# Designing a minibinder against a Babesia DNAJ homolog

The target is the putative DNAJ homolog subfamily C member 24 from Babesia, possibly a single domain of it, and the binder is a helical miniprotein of 75 residues.

Target sequence: MDPSVLRDLVKAATVLKLNNKPSIDRQDVRRSYRQAVKEVHPDKSGGSADAFNEVKWAYVILERYFDHVHDSANAGRPQGHAFHQPLNRDDLLFSEGDGAYFHQCRCGDLVEIATVVIALGITSYTCETCSLVYTLKHD

Starting design: QSLVAAFLDDAAREARGQSPRHRRIIERNVRIRRRAKGYDMRPARRLARNLEESDPELGQFYRRIIERRIRLARQ

Computed backbone of the complex, before any changes:
């Protein structure tokens, strides 16, 4: 997964207050969007156009992600490459303050694996420094 | 002061003498590791060992600091 796409997903999930859930499906996104719209709508006391636009942006980002997941599941699956590095969650560093696990890449940098992207079902992570790809193992 | 905290303080201070690429990597590692629960010297030694193949200069940076701090702790 492209790191810039992952950052957008993390921000979008935070805007919709989904960042503490262990699993996030499309229904969770839609329910949270409808609640957030009620709270920030420009026609409501305490609402603002900027907050409303941010909520809409977050919804679009997350719906696009789930559309992509659906389309990939329906497409023929190309054979995977064996050189993806497997990860075990038990071997990762965890930071509660960052809401993320960190994998120590072979290049010496850290690969951030936010708990919210795990909750979205993302298993493939790329080091931003050296482009090596890691796959989070199922437990 | 714990051994791992002393290692991280040394790494942060000495990162300023490193290339821009290595400085960014070191500083990010220090920031995250200071906040990570349960971090000790074992991951730090593993980092230095893993780098011997991929980035020997960065590996030597960490090894030098680790070895120095272990020696000081034995005094």
């Amino acid at each position: 997964m492209d790191p810039s796409v992952l950052r957008d997903l993390v921000k979008a999930a935070t805007v919709l207050k989904l960042n503490n859930k262990p699993s996030i499906d499309r229904q969770d996104v839609r329910r949270s969007y409808r609640q957030a719209v009620k709270e920030v709508h420009p026609d409501k006391s305490g609402g603002s156009a900027d907050a409303f636009n941010e909520v809409k942006w977050a919804y679009v980002i997350l719906e696009r992600y789930f559309d992509h997941v659906h389309d990939s599941a329906n497409a023929g699956r190309p054979q995977g490459h064996a050189f993806h590095q497997p990860l075990n969650r038990d071997d990762l560093l965890f930071s509660e303050g960052d809401g993320a696990y960190f994998h120590q890449c072979r290049c010496g940098d850290l690969v951030e694996i936010a708990t919210v992207v795990i909750a979205l079902g993302i298993t493939s992570y790329t080091c931003e420094t050296c482009s090596l790809v890691y796959t989070l193992k199922h437990d | 002061q714990s051994l791992v905290a002393a290692f991280l303080d040394d790494a942060a201070r000495e990162a300023r003498g490193q290339s821009p690429r290595h400085r960014r990597i070191i500083e990010r590692n220090v920031r995250i590791r200071r906040r990570a629960k349960g971090y000790d010297m074992r991951p730090a030694r593993r980092l230095a060992r893993n780098l011997e193949e991929s980035d020997p200069e960065l590996g030597q940076f960490y090894r030098r600091i680790i070895e120095r701090r272990i020696r000081l702790a034995r005094q």

All structures and binding outcomes here are computed by a prediction model, not measured in an experiment.

The starting design meets the target mainly through its second and third helices. On helix 2, Ile25 rests on the target's Gly108 and Asp109, and Arg28 forms a salt bridge with Asp109 and a hydrogen bond to the backbone of Leu110. Binder Asn29 bonds to the backbone of Gly108 and lies against Leu110. Further along, Ile32 covers the target's Phe102 and Leu110, Arg33 leans on its Leu93, and Arg35 pairs with its Asp98.

In the following loop, binder Lys37 makes a backbone-to-backbone hydrogen bond with the target's Phe94. On helix 3, Leu47 meets the target's Gln104 and Gly108, Leu51 also sits on Gly108, and Ser54 bonds to the backbone of Arg106.

Each variant is built from the template, meaning the best design so far, and compared with it. Mutations always refer to binder residues.

## Ile32 to Asp

What happens when Ile32, in helix 2, becomes Asp?

Prediction: The variant underperforms in silico and is not carried forward. Ile32 lies on the target's Phe102 and Leu110, whereas the Asp variant has no reliable binding pose. Burying a carboxylate against these nonpolar side chains would strip it of water without offering a partner, which probably explains the loss.

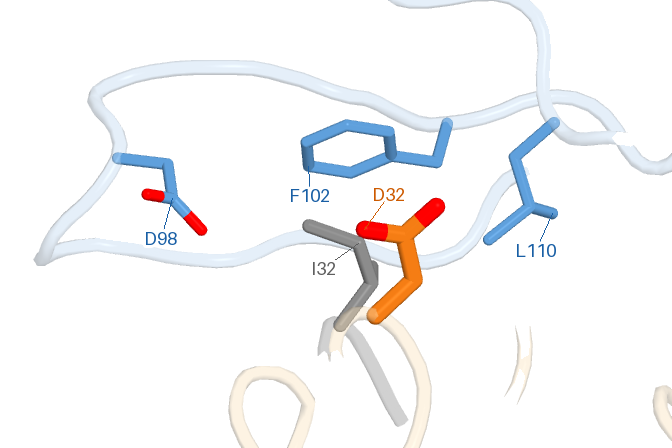
Ile32 to Asp laid onto the template's pose near target Asp98, Phe102 and Leu110, with the old side chain gray, the new one orange and target residues blue. Dashes in these pictures mark polar contacts in a single prediction; the discussion ignores those that don't recur across predictions.

## Leu51 to Met

How does Met compare with Leu51 in helix 3?

Prediction: The predicted effect is negative, so Leu stays. Leu51 rests on the target's Gly108, and with Met the model cannot place the binder confidently. Glycine has no side chain, so the binder meets the target's backbone directly, and the shape of leucine may matter as much as its hydrophobicity.

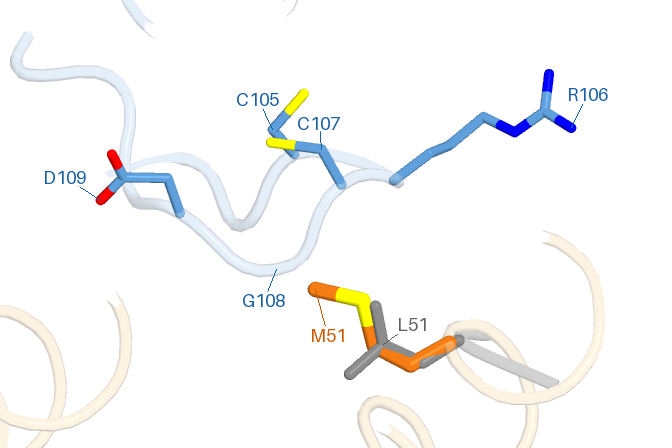
Leu51 to Met overlaid on the template's pose, beside target Cys107, Gly108 and Asp109.

## Arg33 to Phe, Ala36 to Ile and Leu51 to Glu

What follows from combining Arg33 to Phe, Ala36 to Ile and Leu51 to Glu?

Prediction: This variant underperforms by a wide margin in silico and is dropped. In the template, Arg33 leans on the target's Leu93, loop residue Ala36 grazes Leu93 and Phe94, and Leu51 covers Gly108. No trustworthy pose remains. A negative charge pressed against the backbone at Gly108 is a plausible cause, but the three mutations cannot be judged separately here.

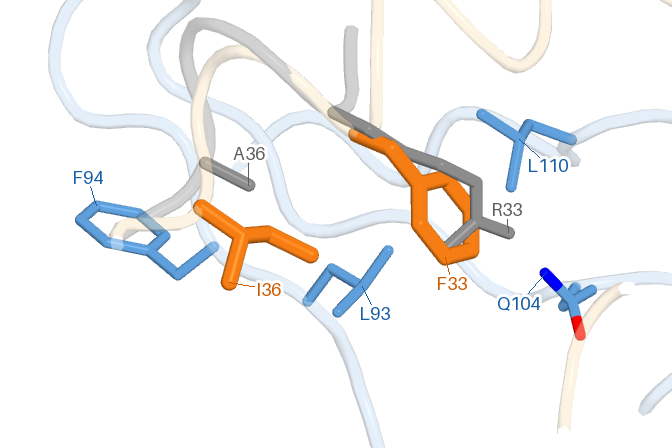
Arg33 to Phe and Ala36 to Ile overlaid on the template's pose, with target Leu93, Phe94, Gln104 and Leu110.

## Asn50 to Tyr

What does Tyr do in place of Asn50 on helix 3?

Prediction: Its predicted effect is negative, and the template stands. Asn50 has no consistent contact with the target, yet the Tyr variant lacks a convincing pose. The contacts do not explain this, though a bulky ring might crowd the edge of the interface.

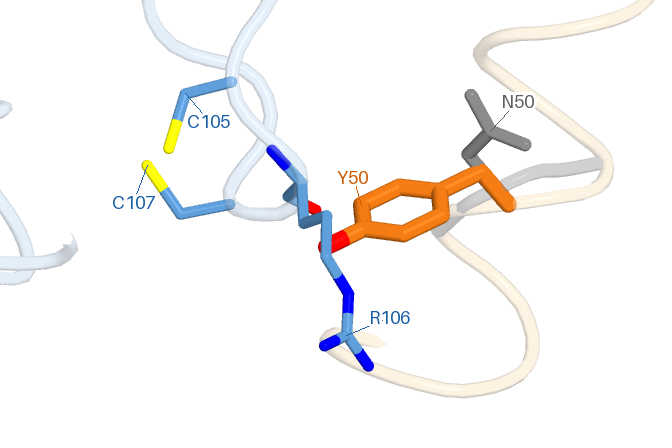
Asn50 to Tyr overlaid on the template's pose, near target Cys105, Arg106 and Cys107.

## Lys37 to Arg, Leu51 to Ile and Ser54 to Glu

How does the binder respond to Lys37 to Arg, Leu51 to Ile and Ser54 to Glu together?

Prediction: The predicted effect is strongly negative, and none is kept. The original residues meet the target's Phe94, Gly108 and Arg106, respectively, while the variant finds no dependable pose. Arg could in principle keep the backbone bond of Lys37. Ile, however, branches closer to the helix than Leu, and Glu lacks the hydroxyl with which Ser can donate a hydrogen bond. Either could contribute.

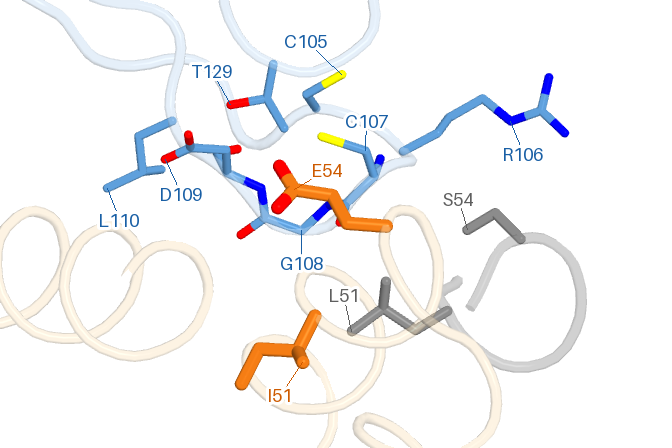
Leu51 to Ile and Ser54 to Glu overlaid on the template's pose, facing target Arg106, Cys107 and Gly108.

## Ala36 to Lys

What if Ala36, in the loop after helix 2, becomes Lys?

Prediction: Lys underperforms Ala in silico and is set aside. Ala only brushes the target's Leu93 and Phe94, and with Lys the binder's placement becomes uncertain. A long, charged side chain is likely a poor match for this largely nonpolar stretch.

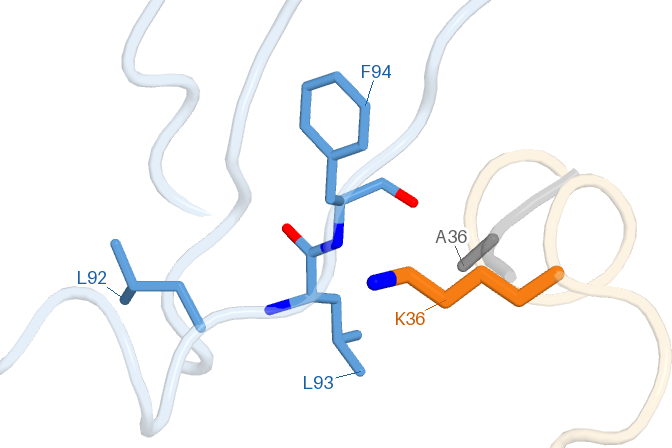
Ala36 to Lys overlaid on the template's pose, next to target Leu92, Leu93 and Phe94.

## Tyr39 to Arg, Leu47 to Ala and Asn50 to His

What is the joint effect of Tyr39 to Arg, Leu47 to Ala and Asn50 to His?

Prediction: The variant underperforms in silico, leaving the template unchanged. Loop residue Tyr39 hardly reaches the target's Leu93 and Asn50 has no regular partner, but Leu47 lies on Gln104 and Gly108. The variant cannot be placed reliably. Trimming Leu47 removes the most evident packing, making it a suspect, although it is not tested alone.

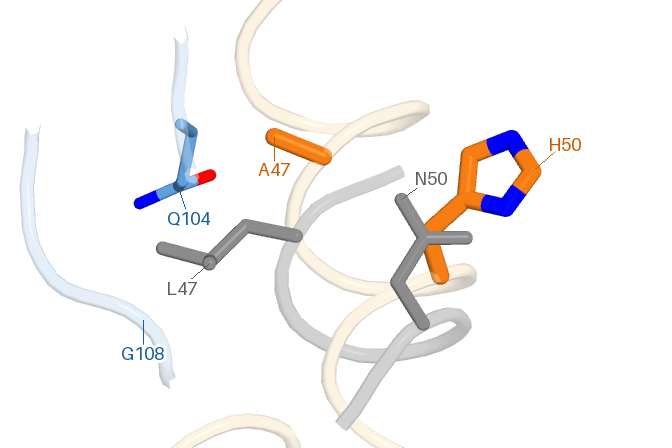
Leu47 to Ala and Asn50 to His, shown with target Gln104 and Gly108.

## Asn29 to Ser

What happens when Asn29, in helix 2, is shortened to Ser?

Prediction: Ser outperforms Asn in silico, and this variant becomes the template. Asn bonds to the backbone of the target's Gly108 and touches Leu110. Ser gives up the Leu110 contact but keeps the Gly108 bond and adds a hydrogen bond to Asp109.

Nearby, binder Ile25 now reaches the target's Thr129, Arg33 moves from Leu93 to Leu110, and Ala36 settles onto Leu93. The smaller polar side chain may let the helix sit more snugly.

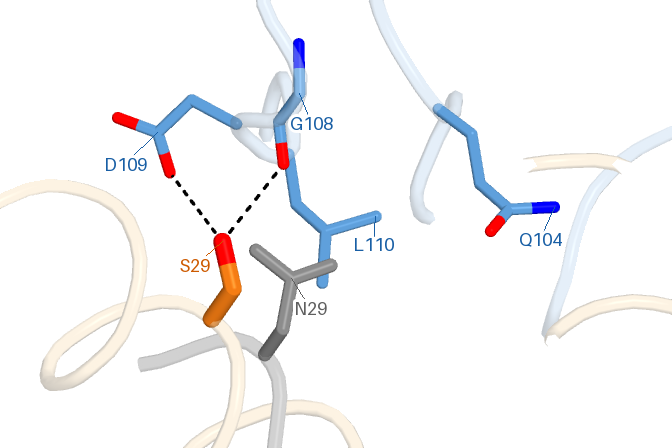
Asn29 to Ser among target Gln104, Gly108, Asp109 and Leu110.

## Ala36 to Ile, Pro43 to Lys and Arg68 to Asn

How do Ala36 to Ile, Pro43 to Lys and Arg68 to Asn fare together?

Prediction: The predicted effect is strongly positive, and all three enter the template. Where Ala36 contacts only the target's Leu93, Ile spreads across Leu93, Phe94 and Ser95. On helix 3, Pro43 just skims the target's Gln104, while Lys lies against Leu93. Position 68, on helix 4, has no lasting target contact either way.

Binder Leu47 gains a backbone hydrogen bond to Gln104, and Ser54 now nestles against Arg106. Binder Lys37 loses its bond to Phe94, and Leu51 loses a contact with Cys107. Fuller packing around Leu93 is a reasonable explanation for the gain, but no single mutation can claim it. Ile36 also appears in the earlier, rejected combination with Phe33 and Glu51, so context matters.

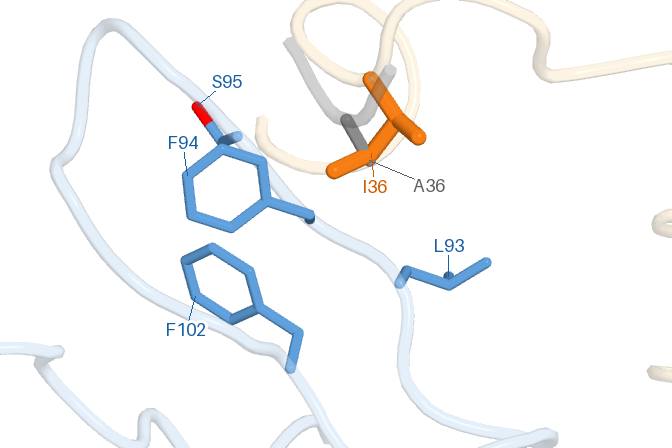
Ala36 to Ile beside target Leu93, Phe94, Ser95 and Phe102.

## Arg28 to His, Ile36 to Phe and Arg46 to Leu

What comes of combining Arg28 to His, Ile36 to Phe and Arg46 to Leu?

Prediction: The variant falls far below the template in silico and is discarded. Arg28 normally binds the target's Asp109 and Leu110 backbone, Ile36 covers Leu93 through Ser95, and Arg46 on helix 3 barely reaches Asp91. No credible pose survives. His is shorter than Arg and mostly uncharged, so it would struggle to keep the salt bridge, and Phe may be too large at position 36. Their shares of the loss are unknown.

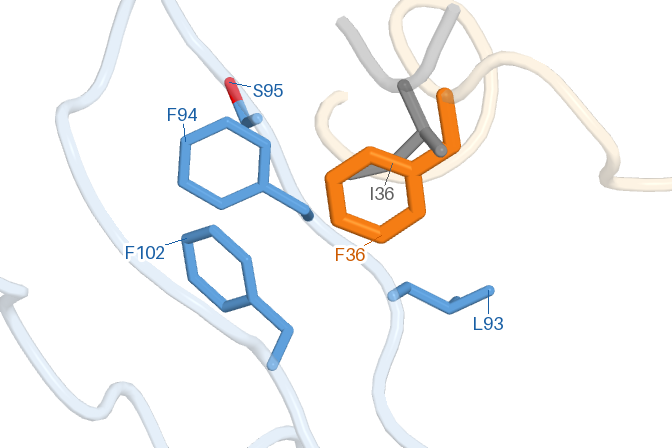
Ile36 to Phe with target Leu93, Phe94, Ser95 and Phe102.

## Arg69 to Gln

What does changing Arg69 to Gln on helix 4 do?

Prediction: The predicted effect is sharply negative, so Arg is retained. Arg69 makes no steady contact with the target, but the Gln variant has no reliable pose. Interface contacts offer no explanation; an effect on the binder's own fold or overall charge is possible.

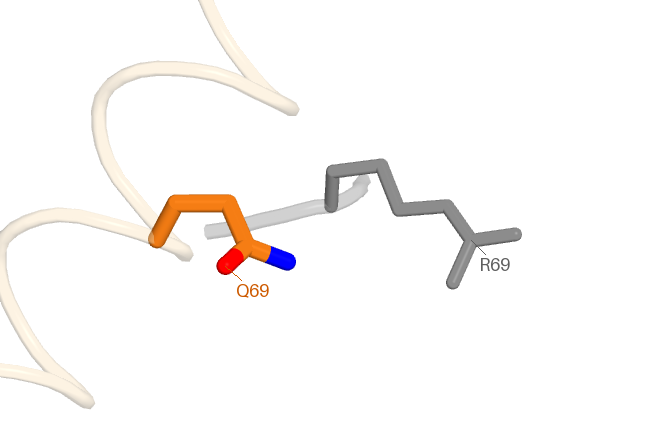
Arg69 to Gln overlaid on the template's pose, with no target residue close enough to draw.

## Arg35 to Tyr

How does Tyr compare with Arg35 at the end of helix 2?

Prediction: Tyr underperforms heavily in silico and is not kept. Arg35 forms a salt bridge with the target's Asp98, and the variant cannot be positioned with confidence. Neutral Tyr cannot replace that charge pairing, which suggests that the bridge helps anchor this end of the helix.

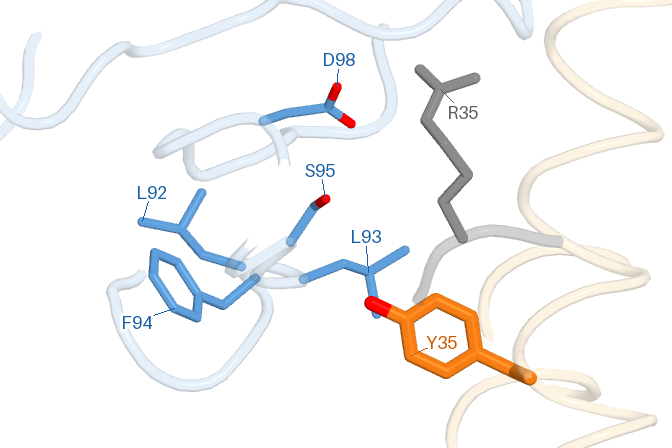
Arg35 to Tyr overlaid on the template's pose, near target Phe94, Ser95 and Asp98.

## Ile36 to Tyr

What happens when Ile36 becomes Tyr?

Prediction: The predicted effect is large and negative, and Ile stays. Of the target's Leu93, Phe94 and Ser95, Tyr holds only Leu93, and the binder shifts. Ser29 loses its bond to the target's Gly108, Lys43 leaves Leu93, and Leu47 loses its bond to Gln104. Taken with the Ala, Lys and Phe variants, this suggests a site suited to a medium-sized aliphatic side chain.

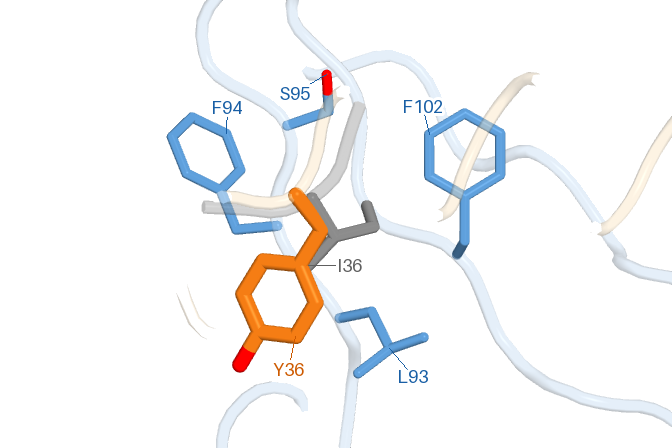
Ile36 to Tyr alongside target Leu93, Phe94, Ser95 and Phe102.

## His22 to Phe

What is the effect of replacing His22 with Phe in helix 2?

Prediction: The two designs perform about equally in silico, and the template keeps His. Neither ring engages the target consistently, so the extra hydrophobicity apparently has nothing to act on.

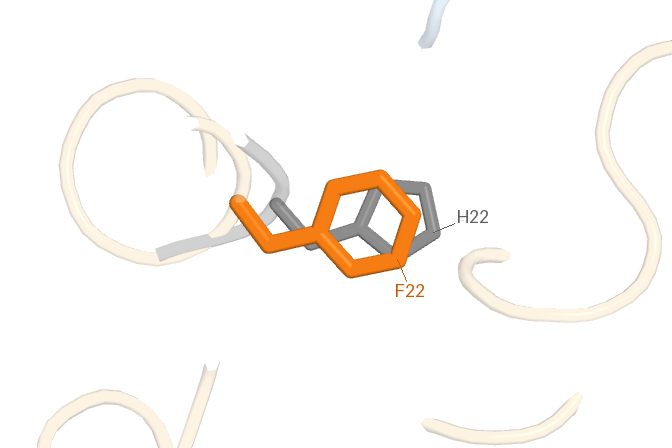
His22 to Phe, with no target residue near enough to show.

## Arg33 to Phe

How does Arg33 to Phe behave as a single mutation?

Prediction: It outperforms the template in silico and is carried forward. At this stage Arg33 hydrogen bonds to the target's Gln104 and touches Leu110. Phe gives up that bond and spans Leu93 and Leu110, a nonpolar surface that probably suits an aromatic ring better than a charged group.

Binder Ser29 gains contact with Leu110, Arg35 adds a backbone hydrogen bond to Ser95, and Lys37 recovers its bond to Phe94, although Lys43 comes off Leu93. Phe33 and Ile36 now work together, casting more suspicion on Glu51 in their earlier combination, though the template has also changed since then.

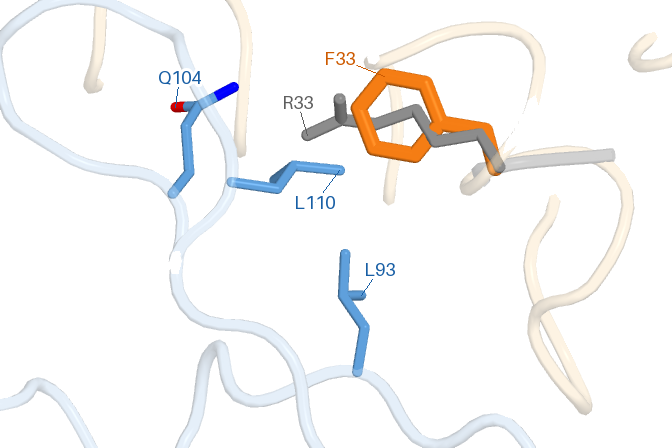
Arg33 to Phe with target Leu93, Gln104 and Leu110.

## Asn50 to Ser

What if Asn50 becomes Ser?

Prediction: The predicted effect is neutral, and Asn remains. Neither residue makes a persistent target contact. Given the earlier Tyr and His variants, this position may tolerate small polar side chains more readily than rings, although those were tried on a different template.

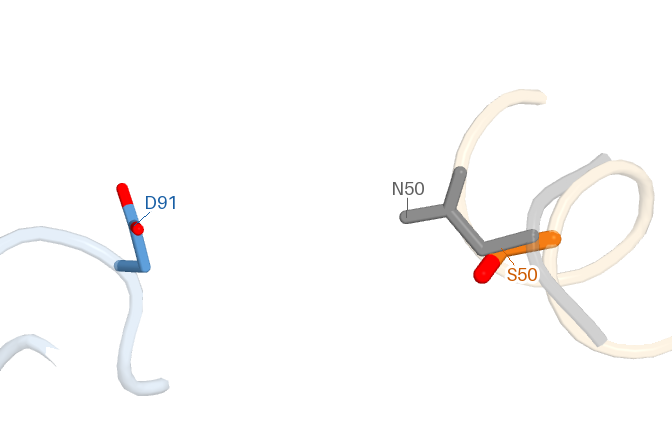
Asn50 to Ser, shown with target Asp91.

## Tyr62 to Phe

What does Tyr62 to Phe, which removes a hydroxyl on helix 4, do?

Prediction: Performance in silico is essentially unchanged, so Tyr is kept. Neither side chain has a regular partner on the target. Binder Ser29 loses its contact with the target's Leu110, with no evident cost.

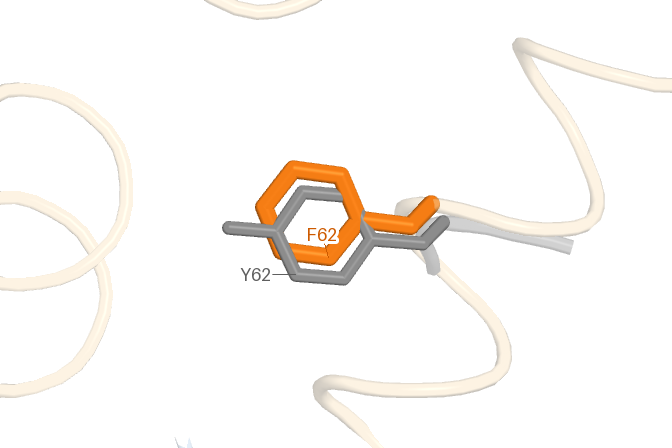
Tyr62 to Phe, with no target residue within drawing range.

## Glu57 to Arg

What follows from the charge reversal Glu57 to Arg on helix 4?

Prediction: The variant is level with the template in silico and is not adopted. Neither Glu nor Arg holds a contact with the target, which probably explains why the charge matters little here.

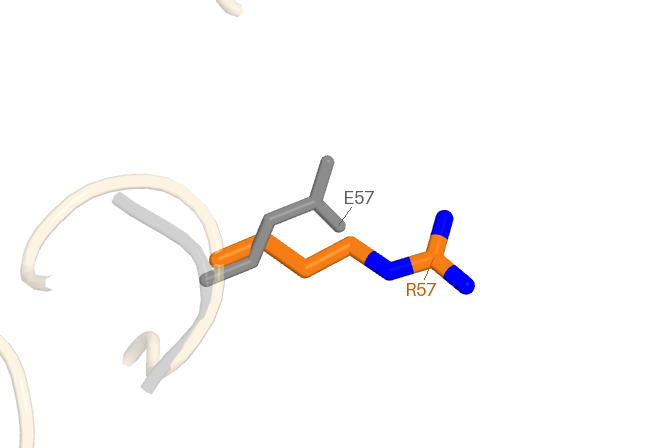
Glu57 to Arg, with no target residue close enough to include.

## What this target wants from a binder

The best design carries Asn29 to Ser, Arg33 to Phe, Ala36 to Ile, Pro43 to Lys and Arg68 to Asn. It far outperforms the starting design in silico, and its interface is predicted with confidence.

Final design: QSLVAAFLDDAAREARGQSPRHRRIIERSVRIFRRIKGYDMRKARRLARNLEESDPELGQFYRRIIENRIRLARQ

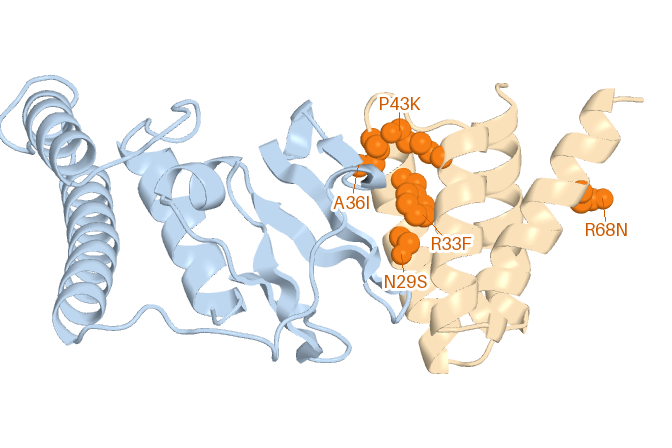
The final complex, with the target pale blue, the binder pale orange and side chains that differ from the start as orange spheres.

The predictions favor a hydrophobic center over the target's Leu93, Phe102 and Leu110. Binder Ile32 covers Phe102 and Leu110, aromatic Phe33 spans the two leucines, and medium-sized Ile36 meets Leu93, Phe94, Ser95 and Phe102. Position 29 does better with a small Ser, which in this design rests on Leu110, while Ile25 extends the interface to Thr129.

Around that center, the modelled complex pairs binder Arg28 with the target's Asp109 and Arg35 with Asp98, and the backbone of Lys37 bonds to Phe94. On helix 3, it retains Leu47 against the target's Leu93 and Gln104, Leu51 against Gly108, and Ser54 bonded to the backbone of Arg106. Evidence for positions 28, 37, 47 and 54 comes only from contacts and combined mutations.

The predictions disfavor Asp at binder position 32, Lys or aromatic rings at 36, Tyr at 35 or 50, and each replacement tried for Leu51. Positions away from the interface also call for care: the mutations at 22, 57 and 62 make little computed difference, but Arg69 to Gln is predicted to be very costly.